# Reading a Minibinder Interface, One Step at a Time

The target is a glycosyl transferase family 2 protein from Alphaproteobacteria; the chain shown may be only one domain of it.

Target sequence: MQGTMDYPNLTSFIKSEGCSLAKGPIALLFIEDDVEVETTLDHHLNLGFKQIIVLAKSLPDVDEDTLTQVTTVDVDTFADDRVERTVNTLMPHMAGAWVYVGFNAEYLFFPFSSSRSVAELLAFHTEERRGSMLTYVGDLYACDLNADPTGVNVDDAYLDRAGYYALARLDQPTHQPLERQLNFYGGLKWRYDEFVPYERRRIDRMALFLAKQDLVMQEQFLFSDPEYNTYSCPWHNNITAAVASFRTAKALKRNPTSSKQIGDFRWFNSVRFSWTDQQYLDLGLIEPRQRF

Starting minibinder, 88 residues: MEELFERAIRAYAEGDERAFYAYALRFLRELARAKGMEVNDVGNFFFDAIEELFERFGREKAAEELRRYIYDAEALREAVERWRERYA

Co-folded model of the target and the binder:
Amino acid sequence: MQGTMDYPNLTSFIKSEGCSLAKGPIALLFIEDDVEVETTLDHHLNLGFKQIIVLAKSLPDVDEDTLTQVTTVDVDTFADDRVERTVNTLMPHMAGAWVYVGFNAEYLFFPFSSSRSVAELLAFHTEERRGSMLTYVGDLYACDLNADPTGVNVDDAYLDRAGYYALARLDQPTHQPLERQLNFYGGLKWRYDEFVPYERRRIDRMALFLAKQDLVMQEQFLFSDPEYNTYSCPWHNNITAAVASFRTAKALKRNPTSSKQIGDFRWFNSVRFSWTDQQYLDLGLIEPRQRF
Amino acid sequence: MEELFERAIRAYAEGDERAFYAYALRFLRELARAKGMEVNDVGNFFFDAIEELFERFGREKAAEELRRYIYDAEALREAVERWRERYA
């Protein structure tokens, strides 16, 4: 089972492919467990990422046709700083490329007016001088937790359509609000917050960003450049993408205390998930670009 | 707490779903914490109740009924428990 990764570490990957990364868009997919790895890869291949880099300590069985379309790199995905460390190690090599960062059992959704690729949508952000795209996490969960005790079922999933609220993000030294920087809260992390540490309750994520030489990713998907951390661009209407994610439901069902107390994730704000960006548009959870 | 509630009611009555959820989620978190209750239980009850009360009685009466839960923890607990029994 070991030894099927294309590269044994980031250093060897960079030596072999580092010069080719600048073209993007690149998806960096962190694999934390064996849940829905293949559907995650298939989804993001269908979005048209130029390169998908899978960061994992090990992989479950994945179809060979899928594996030939991605690059796999051995990375310790159990370390708390695995995302920041990996992204920052790769950042100078990705400069000029748009990058998506996500996890297994998470699925990126964009509004499309046609069957356009992720690269085509991101080109408008580059022309509008936008270097990041706000996403927020929409929670998915299985319909029947007796049949699917892990909380995950891609064929019978519900979307938690709960709205969100926002609080100003504060500058640490001055305790004043940072310009256009908000922490967003909602979904399962709001509903079951007694099981979620406060610092992990945000549902906002700058999951899409234009890499540049000196950019540094900080904790929790924030960046050293403050403009990357804003929820809007001052020149035009926002475009919002969503990450449909089983991660929170999966985690709540793995913890014995929360698993015992949660017999059903469904509530009045649950809707059957259609696996379409149109559903997000119809529910008002993402907004299309108005100018183009 | 009271201002968040009134803004949520207004947003609901005006059909502004995004604003409704933004105010309601903040209100419900404050309410649940103040009364020592689980936010998921209070939220489930509130979102179902506001729909029913508005349909049956209109804005003024619905708002009056819901507003009392700000001040009456026992009434809120009883209402949440009756709601659970309907969906058990």
């Amino acid at each position: 089972m070991q030894g099927t990764m294309d590269y044994p570490n980031l250093t060897s990957f960079i030596k072999s492919e580092g010069c080719s990364l600048a073209k993007g868009p690149i998806a960096l997919l962190f694999i934390e467990d064996d849940v829905e790895v293949e559907t995650t890869l298939d989804h993001h291949l269908n979005l048209g990422f130029k390169q998908i880099i899978v960061l994992a300590k090990s992989l479950p069985d994945v179809d060979e046709d899928t594996l030939t379309q991605v690059t796999t790199v051995d990375v310790d995905t159990f370390a708390d700083d695995r995302v920041e460390r990996t992204v920052n190690t790769l950042m100078p090599h990705m400069a000029g490329a748009w990058v998506y960062v996500g996890f297994n059992a998470e699925y990126l959704f964009f509004p499309f007016s046609s069957s356009r690729s992720v690269a085509e949508l991101l080109a408008f952000h580059t022309e509008e001088r936008r270097g990041s795209m706000l996403t927020y996490v929409g929670d998915l969960y299985a319909c029947d937790l007796n049949a699917d005790p892990t909380g995950v079922n891609v064929d019978d999933a519900y979307l938690d359509r709960a709205g969100y609220y926002a609080l100003a993000r504060l500058d640490q030294p001055t305790h004043q609000p940072l310009e256009r920087q908000l922490n967003f809260y909602g979904g399962l992390k709001w509903r079951y917050d007694e099981f979620v540490p406060y610092e992990r309750r945000r549902i906002d994520r700058m999951a899409l960003f234009l890499a540049k030489q000196d950019l540094v990713m900080q904790e929790q998907f924030l960046f050293s450049d403050p403009e990357y951390n804003t929820y809007s661009c001052p020149w035009h209407n926002n475009i919002t993408a969503a990450v449909a994610s089983f991660r929170t439901a999966k985690a709540l069902k793995r913890n014995p205390t929360s698993s015992k107390q949660i017999g059903d994730f469904r509530w009045f704000n649950s809707v059957r998930f259609s696996w379409t960006d149109q559903q997000y548009l119809d529910l008002g959870l993402i907004e299309p670009r108005q100018r183009f | 707490m009271e201002e968040l509630f009134e803004r949520a009611i207004r947003a609901y009555a005006e059909g502004d779903e995004r604003a409704f959820y933004a105010y309601a989620l903040r209100f419900l978190r404050e309410l649940a914490r103040a009364k020592g209750m689980e936010v998921n239980d209070v939220g489930n009850f509130f979102f179902d109740a506001i729909e029913e009360l508005f349909e049956r009685f209109g804005r003024e009466k619905a708002a009056e009924e819901l507003r009392r839960y700000i001040y009456d923890a026992e009434a809120l607990r009883e209402a949440v428990e009756r709601w659970r029994e309907r969906y058990a």

Structures and outcomes alike are computed, not measured: each verdict on binding is a model's prediction, taken from how it rates the interface.

## E17L/Y21H/N44G

What happens when the binder takes E17L/Y21H/N44G together? In the starting design, which is the first reference, Glu17 and Tyr21 lie on the second helix and Asn44 on the third. Glu17 forms a salt bridge with the target's Arg161. Tyr21 packs against target residues Gly163 and Asn269 and hydrogen-bonds to Asn269, while Asn44 rests on target Trp267.

The triple mutation is predicted to weaken binding by a wide margin, so the reference stays. The model cannot place this variant reliably, which leaves no new contacts to read. Glycine has no side chain to cover Trp267, which may contribute, but the three mutations cannot be told apart.

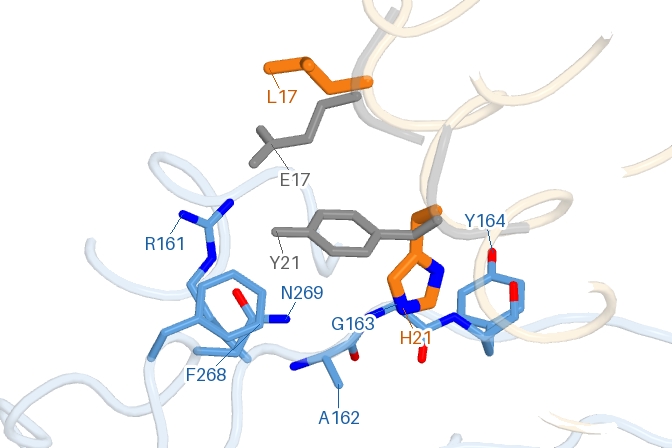
Close-up of Y21H and E17L, the variant laid onto the earlier design's pose, with old side chains gray, new ones orange and target residues blue, including Arg161, Gly163 and Asn269. The close-ups each come from a single predicted structure, whose polar contacts are dashed; the discussion ignores those that don't recur across predictions.

## A22G/R29I

How does the second helix respond to A22G/R29I? Ala22 makes only slight contact with the target's Tyr164 and Tyr165. Arg29 does more: it forms a salt bridge with target Asp193, though it also sits near the like-charged Arg201.

Binding is predicted to weaken greatly, and the reference is unchanged. Again the model offers no dependable pose. Isoleucine carries no charge and cannot pair with Asp193, a plausible part of the loss, with A22G's share unknown.

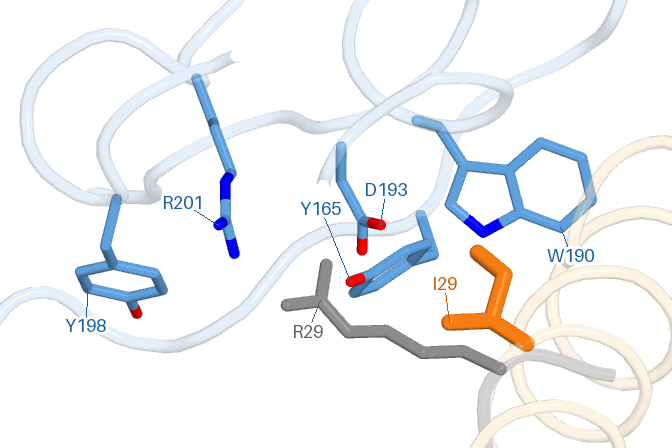
Close-up of R29I, the variant laid onto the earlier design's pose, with target residues including Trp190, Asp193 and Arg201.

## Y21R/L25A

Can Y21R/L25A serve the middle of the second helix? Tyr21 has the Gly163 and Asn269 contacts already described. Leu25 packs among the target's Tyr164, Tyr165 and Trp190, and its backbone hydrogen-bonds to Trp190.

This pair is predicted to weaken binding, clearly though less drastically than the steps before it, and is not kept. The binder shifts on the target. Arg21 still reaches Asn269 but now lies close to Arg161, another positive charge, while Ala25 touches only Trp267. A smaller side chain at 25 and the crowding of like charges at 21 are both likely costs.

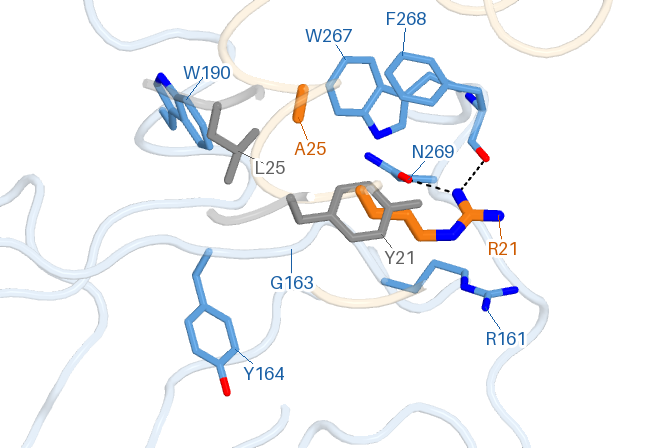
Close-up of Y21R and L25A, with target residues including Arg161, Tyr164, Trp190 and Asn269.

## E17S

Does the binder need its acidic residue at 17, or will E17S do? Glu17, on the second helix, forms the salt bridge with the target's Arg161.

The single mutation is predicted to strengthen binding, and Ser17 joins the reference. Ser17 itself has no steady contact with the target. Nearby, the side chain of Arg18 gives up target residues Gly284 and Glu287, and instead packs on Tyr164 and hydrogen-bonds to its backbone; Phe47 gains Asn269. The salt bridge looks dispensable, though these contacts do not fully explain the gain.

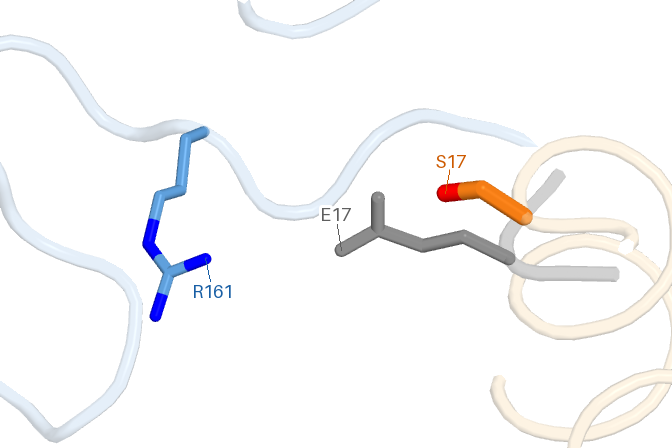
Close-up of E17S, with the target's Arg161.

## V39A/F47E

What do V39A/F47E do to the third helix? Val39 packs on the target's Trp190 and Arg191. Phe47 lies against target residues Trp267, Phe268 and Asn269.

The prediction is a large weakening, and the reference holds. No trustworthy pose emerges. Glutamate puts a charge where an aromatic ring had met two others, which probably hurts, although V39A also trims a contact and may share the blame.

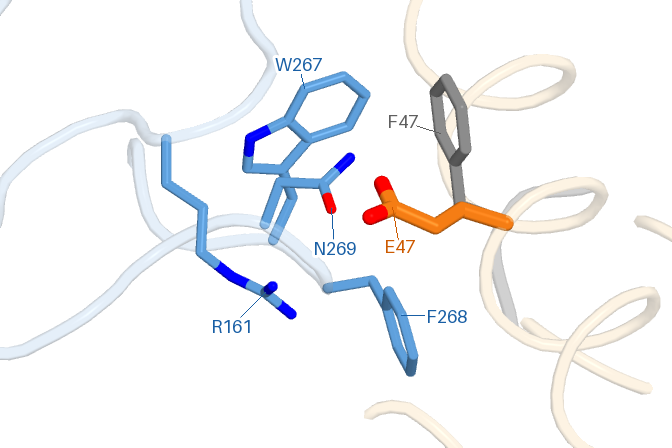
Close-up of F47E, the variant laid onto the earlier design's pose, with target residues including Trp267, Phe268 and Asn269.

## L25I/F47M

Will other greasy side chains do the same work, as in L25I/F47M? Leu25 still packs on the target's Tyr164, Tyr165 and Trp190, with its backbone bonded to Trp190. Phe47 still covers Trp267, Phe268 and Asn269.

Here too binding is predicted to weaken greatly, and neither mutation is carried on. The pose moves: Ile25 now meets Trp190, Trp267, Phe268 and Asn269, Met47 keeps only Phe268, and Arg18 loses Tyr164. Greasiness alone seems insufficient; side-chain shape may matter at one or both positions.

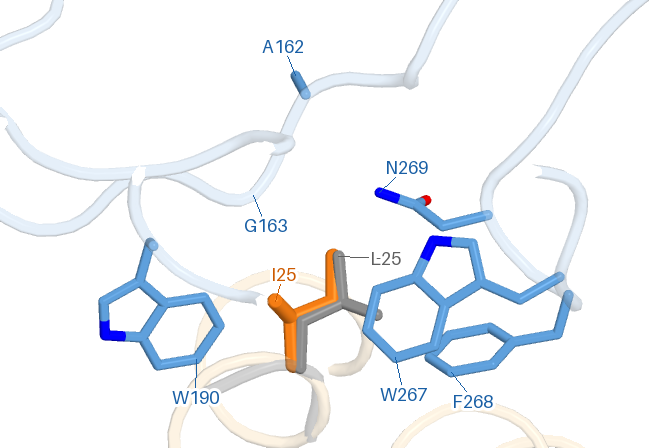
Close-up of L25I, the old binder laid onto the new pose, with target residues including Trp190, Trp267 and Phe268.

## R18E/Y21H

What follows from R18E/Y21H, two mutations on the second helix? Arg18 packs on the target's Tyr164 and its side chain hydrogen-bonds to that residue's backbone. In this reference Tyr21 packs on target Ala162 and Asn269 and hydrogen-bonds to Asn269.

Binding is predicted to weaken by a large amount, so both are dropped. The variant has no pose worth interpreting. Glutamate reverses the charge at 18 and is unlikely to replace what arginine does there, but Y21H may be equally responsible.

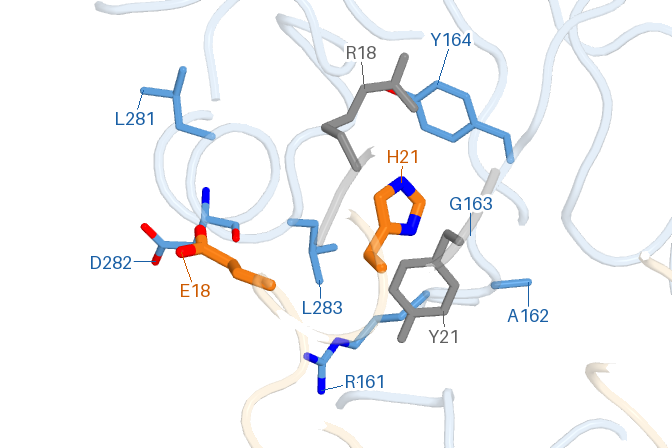
Close-up of Y21H and R18E, with target residues including Arg161, Ala162, Gly163 and Tyr164.

## R18T/D48N

Would R18T/D48N, with no charge at either position, suit the target? Arg18 holds Tyr164 as before. Asp48, on the third helix, packs against the target's Phe268.

The double mutation is predicted to weaken binding greatly, and the reference remains. This time the contacts can be read: Thr18 has no lasting hold on the target, Asn48 still touches Phe268, and Phe47 loses Asn269. Threonine is probably too short to do arginine's job, though D48N cannot be cleared.

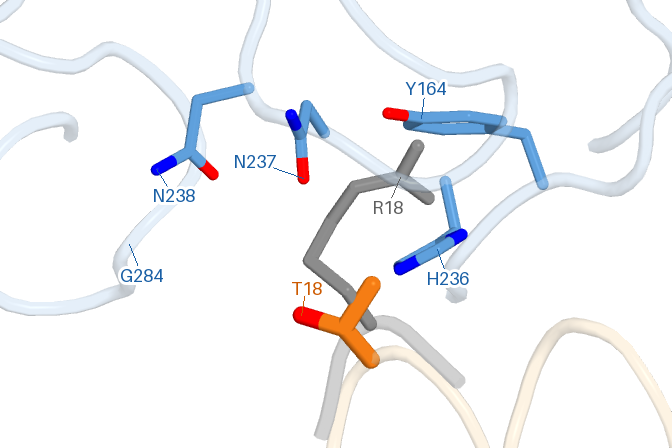
Close-up of R18T, with target residues including Tyr164 and Gly284.

## R29K/D48W

How does the interface take R29K/D48W, one mutation on each of the two contacting helices? Arg29 forms its salt bridge with the target's Asp193, near Arg201. Asp48 packs on target Phe268.

Together they are predicted to strengthen binding, and both enter the reference. Lys29 keeps the salt bridge, packs on Trp190 and hydrogen-bonds to that residue's backbone; Trp48 stays on Phe268. Retained positive charge at 29 and a large aromatic at 48 both make sense here, but the step does not show which one matters.

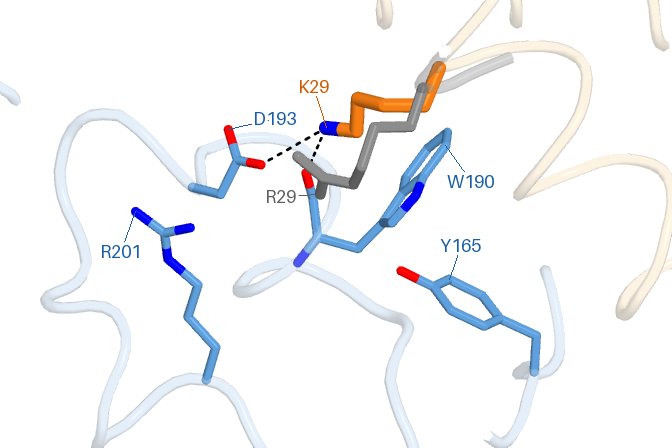
Close-up of R29K, with target residues Tyr165, Trp190, Asp193 and Arg201.

## A22F/L25H/R26Y

Can the second helix carry more rings, as in A22F/L25H/R26Y? Ala22 and Arg26 both pack on the target's Tyr165, and Leu25 lies among Tyr164, Tyr165 and Trp190.

The triple is predicted to weaken binding by a wide margin, and none of it is kept. The model finds no convincing placement. Histidine is more polar than leucine and may fit this aromatic surround poorly, yet the two added bulky rings could matter just as much.

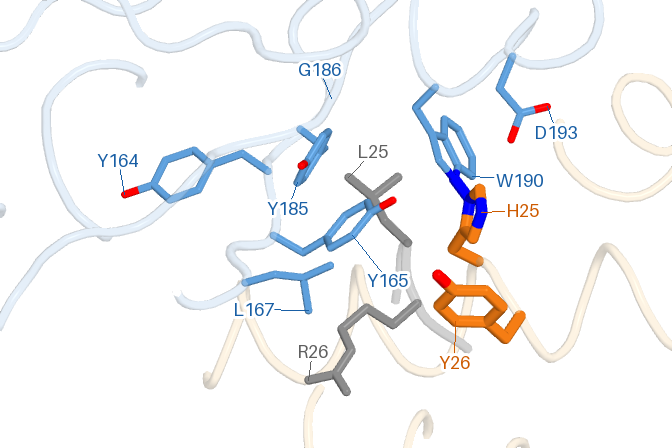
Close-up of L25H and R26Y, with target residues including Tyr164, Tyr165, Leu167 and Trp190.

## A22S

What does A22S do by itself? Ala22 packs on the target's Tyr165.

Predicted binding is essentially unchanged, so the reference keeps alanine for now. Ser22 makes the same contact, and Arg33 of the binder gains a salt bridge with target Asp193. The two side chains are close in size, which probably explains why the position hardly notices.

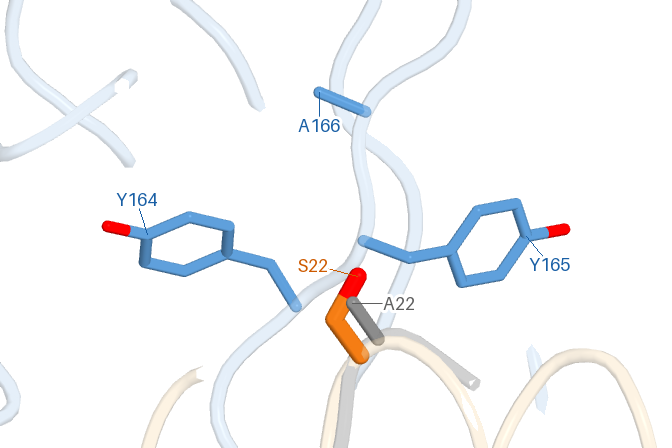
Close-up of A22S, with target residues Tyr164, Tyr165 and Ala166.

## Y21Q/K29M/W48L

Are uncharged, ring-free side chains enough at three contact positions, as in Y21Q/K29M/W48L? Tyr21 packs on the target's Ala162 and Asn269 and bonds to the latter. Lys29 holds Trp190 and Asp193, and Trp48 covers Phe268.

Binding is predicted to weaken greatly, and the reference stands. Gln21 turns to Gly163, Met29 still packs on Trp190 and Asp193 but has lost its salt bridge, and Leu48 keeps Phe268. Arg33 picks up Asp193, evidently without making up the difference. Losing the charge at 29 is one likely cost among three changes.

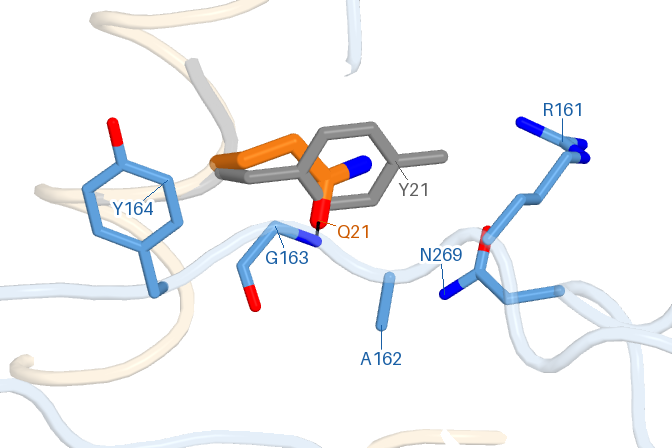
Close-up of Y21Q, with target residues including Ala162, Gly163 and Asn269.

## V39L

Is there room for a slightly larger side chain at 39, through V39L alone? Val39, on the third helix, packs on the target's Trp190 and Arg191.

This one mutation is predicted to weaken binding greatly, and valine stays. No reliable pose is left to inspect. Since nothing else changes, the effect belongs to position 39, where the space may be matched closely to valine.

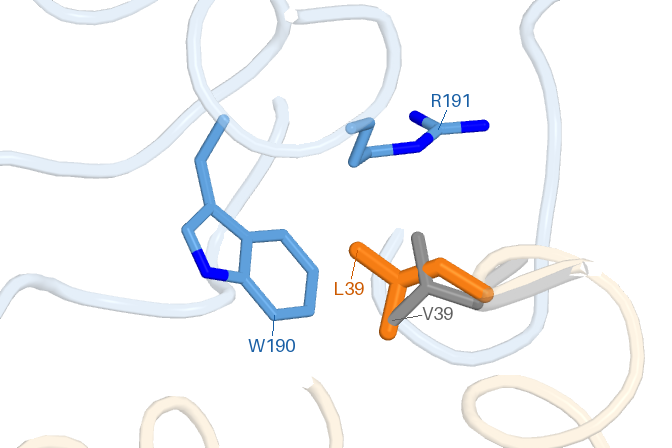
Close-up of V39L, the variant laid onto the earlier design's pose, with target residues Trp190 and Arg191.

## A22S/K29R/E38D

What does A22S/K29R/E38D bring? Ala22 packs on the target's Tyr165. Lys29 packs on Trp190, hydrogen-bonds to its backbone and pairs with Asp193. Glu38, in the loop between the helices, lies near target Glu194, a like charge.

The combination is predicted to strengthen binding, and all three become part of the reference. Ser22 and Arg29 repeat the contacts of the residues they replace, Asp38 has no steady contact, and Tyr21 lets go of Asn269. Easing the repulsion near Glu194 may help. A22S made no difference alone, but the gain still cannot be assigned.

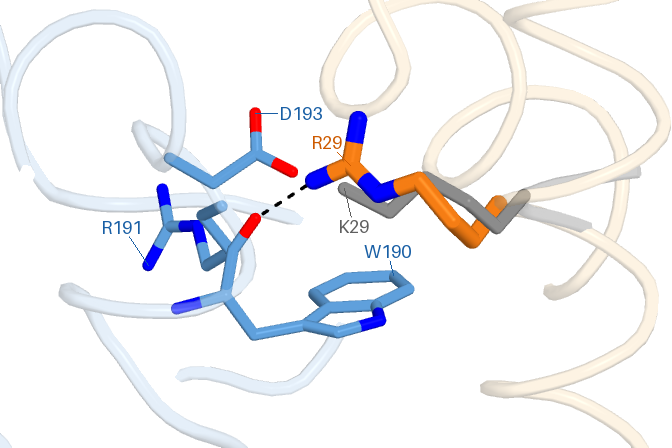
Close-up of K29R, with target residues Trp190, Arg191 and Asp193.

## R18E/N44G

How much rests on the two residues changed by R18E/N44G? In the current reference, Arg18 packs on the target's Tyr164 and Gly284, and its side chain hydrogen-bonds to the backbone of Ala162 and Tyr164. Asn44 packs on Trp267, and its side chain bonds to the backbone of Phe268.

The pair is predicted to weaken binding by a large margin and is set aside. The model gives no firm pose. Both mutations remove side chains that hydrogen-bond to the target, a likely reason, with the shares unresolved.

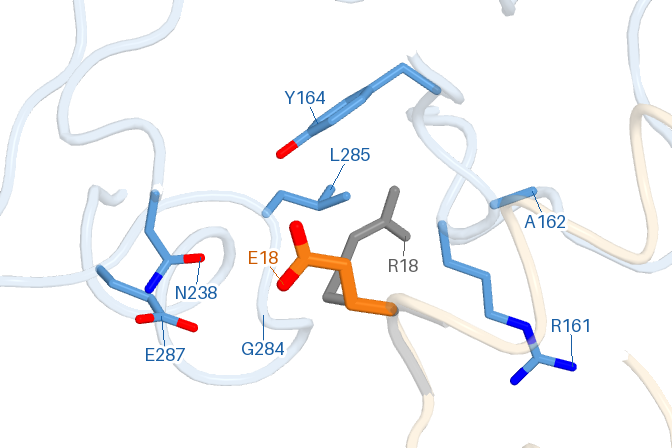
Close-up of R18E, the variant laid onto the earlier design's pose, with target residues including Ala162, Tyr164 and Gly284.

## L25R/V39I/N44Q

Do longer or bulkier side chains work at L25R/V39I/N44Q? Leu25 packs on the target's Ala162, Tyr164, Tyr165 and Trp190. Val39 covers Trp190 and Arg191, and Asn44 has its contacts with Trp267 and Phe268.

Binding is predicted to weaken greatly, and the reference does not move. Once more there is no pose to trust. A charged arginine is a poor match for leucine's largely aromatic surroundings, though V39I and N44Q may add to the damage.

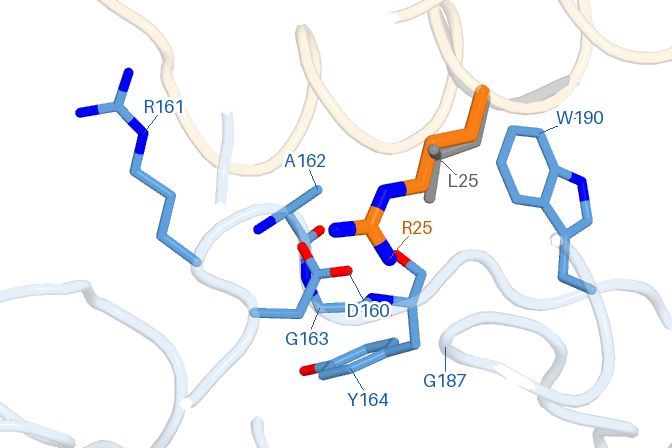
Close-up of L25R, the variant laid onto the earlier design's pose, with target residues including Ala162, Tyr164 and Trp190.

## Y21H/F47R

Finally, what becomes of the two rings changed by Y21H/F47R? Tyr21 now hydrogen-bonds to the target's Arg161 and packs on Ala162. Phe47 packs on Trp267, Phe268 and Asn269.

The double mutation is predicted to weaken binding greatly, and it is rejected. The variant cannot be placed with confidence. Arginine swaps a greasy ring for a charge beside Trp267 and Phe268, which probably costs contact, but Y21H is not excluded.

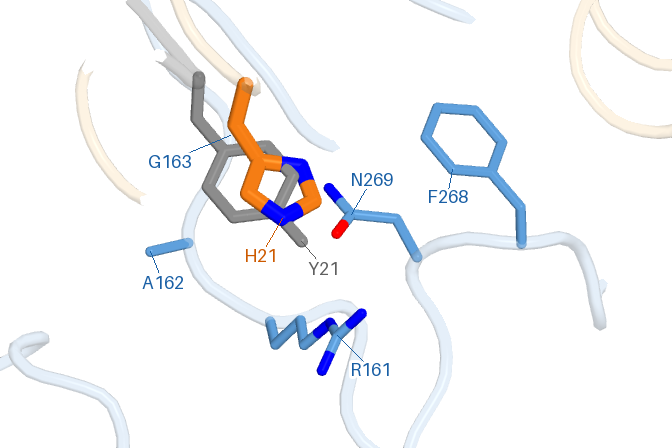
Close-up of Y21H, with target residues including Arg161, Ala162 and Asn269.

## The best design

The strongest prediction belongs to the reference formed at A22S/K29R/E38D. Compared with the start it carries E17S, A22S, E38D and D48W, while position 29 has returned to arginine. Its predicted binding is far stronger than the starting design's.

Final sequence: MEELFERAIRAYAEGDSRAFYSYALRFLRELARAKGMDVNDVGNFFFWAIEELFERFGREKAAEELRRYIYDAEALREAVERWRERYA

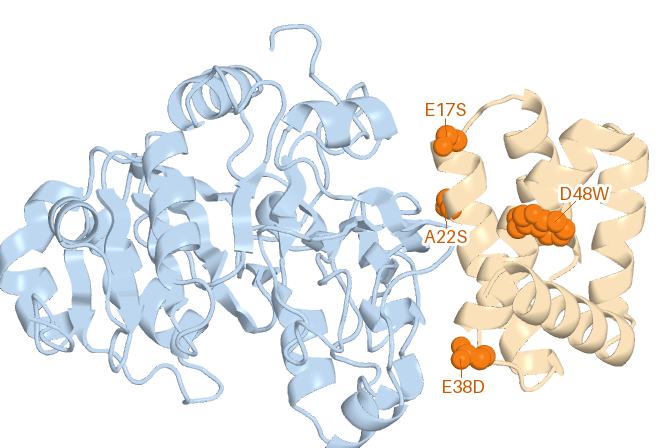
The whole final complex, target pale blue and binder pale orange, with the side chains that differ from the start as orange spheres.

## What this target wants from a binder

The predictions favor a binder whose second and third helices meet a largely aromatic surface with well-fitted greasy side chains, edged by a few polar and positive ones. Leucine at 25 suits the target's Tyr164, Tyr165 and Trp190; alanine, isoleucine, histidine and arginine all appear in weaker variants, always with other mutations. Valine at 39 has the clearest support, because leucine fails there on its own. Phenylalanine at 47 serves Trp267 and Phe268, and every step replacing it does worse, again in company. Tryptophan at 48 is a reasonable partner for Phe268, though its benefit is never isolated.

Around these, arginine at 18 can hydrogen-bond to the target's backbone, and a positive side chain at 29 can pair with Asp193: both lysine and arginine appear in improved designs, while isoleucine and methionine appear only in weakened ones. Tyrosine at 21 and asparagine at 44 are best left alone, since no tested replacement comes out ahead, even if none is tested singly. Position 17 does not need its acid, and position 22 accepts serine as readily as alanine.

What to avoid, on this evidence, is charge at 25 or 47, a negative residue at 18, loss of positive charge at 29, and any resizing of 39. Most of these warnings come from combined mutations, so single changes would be the most informative next test.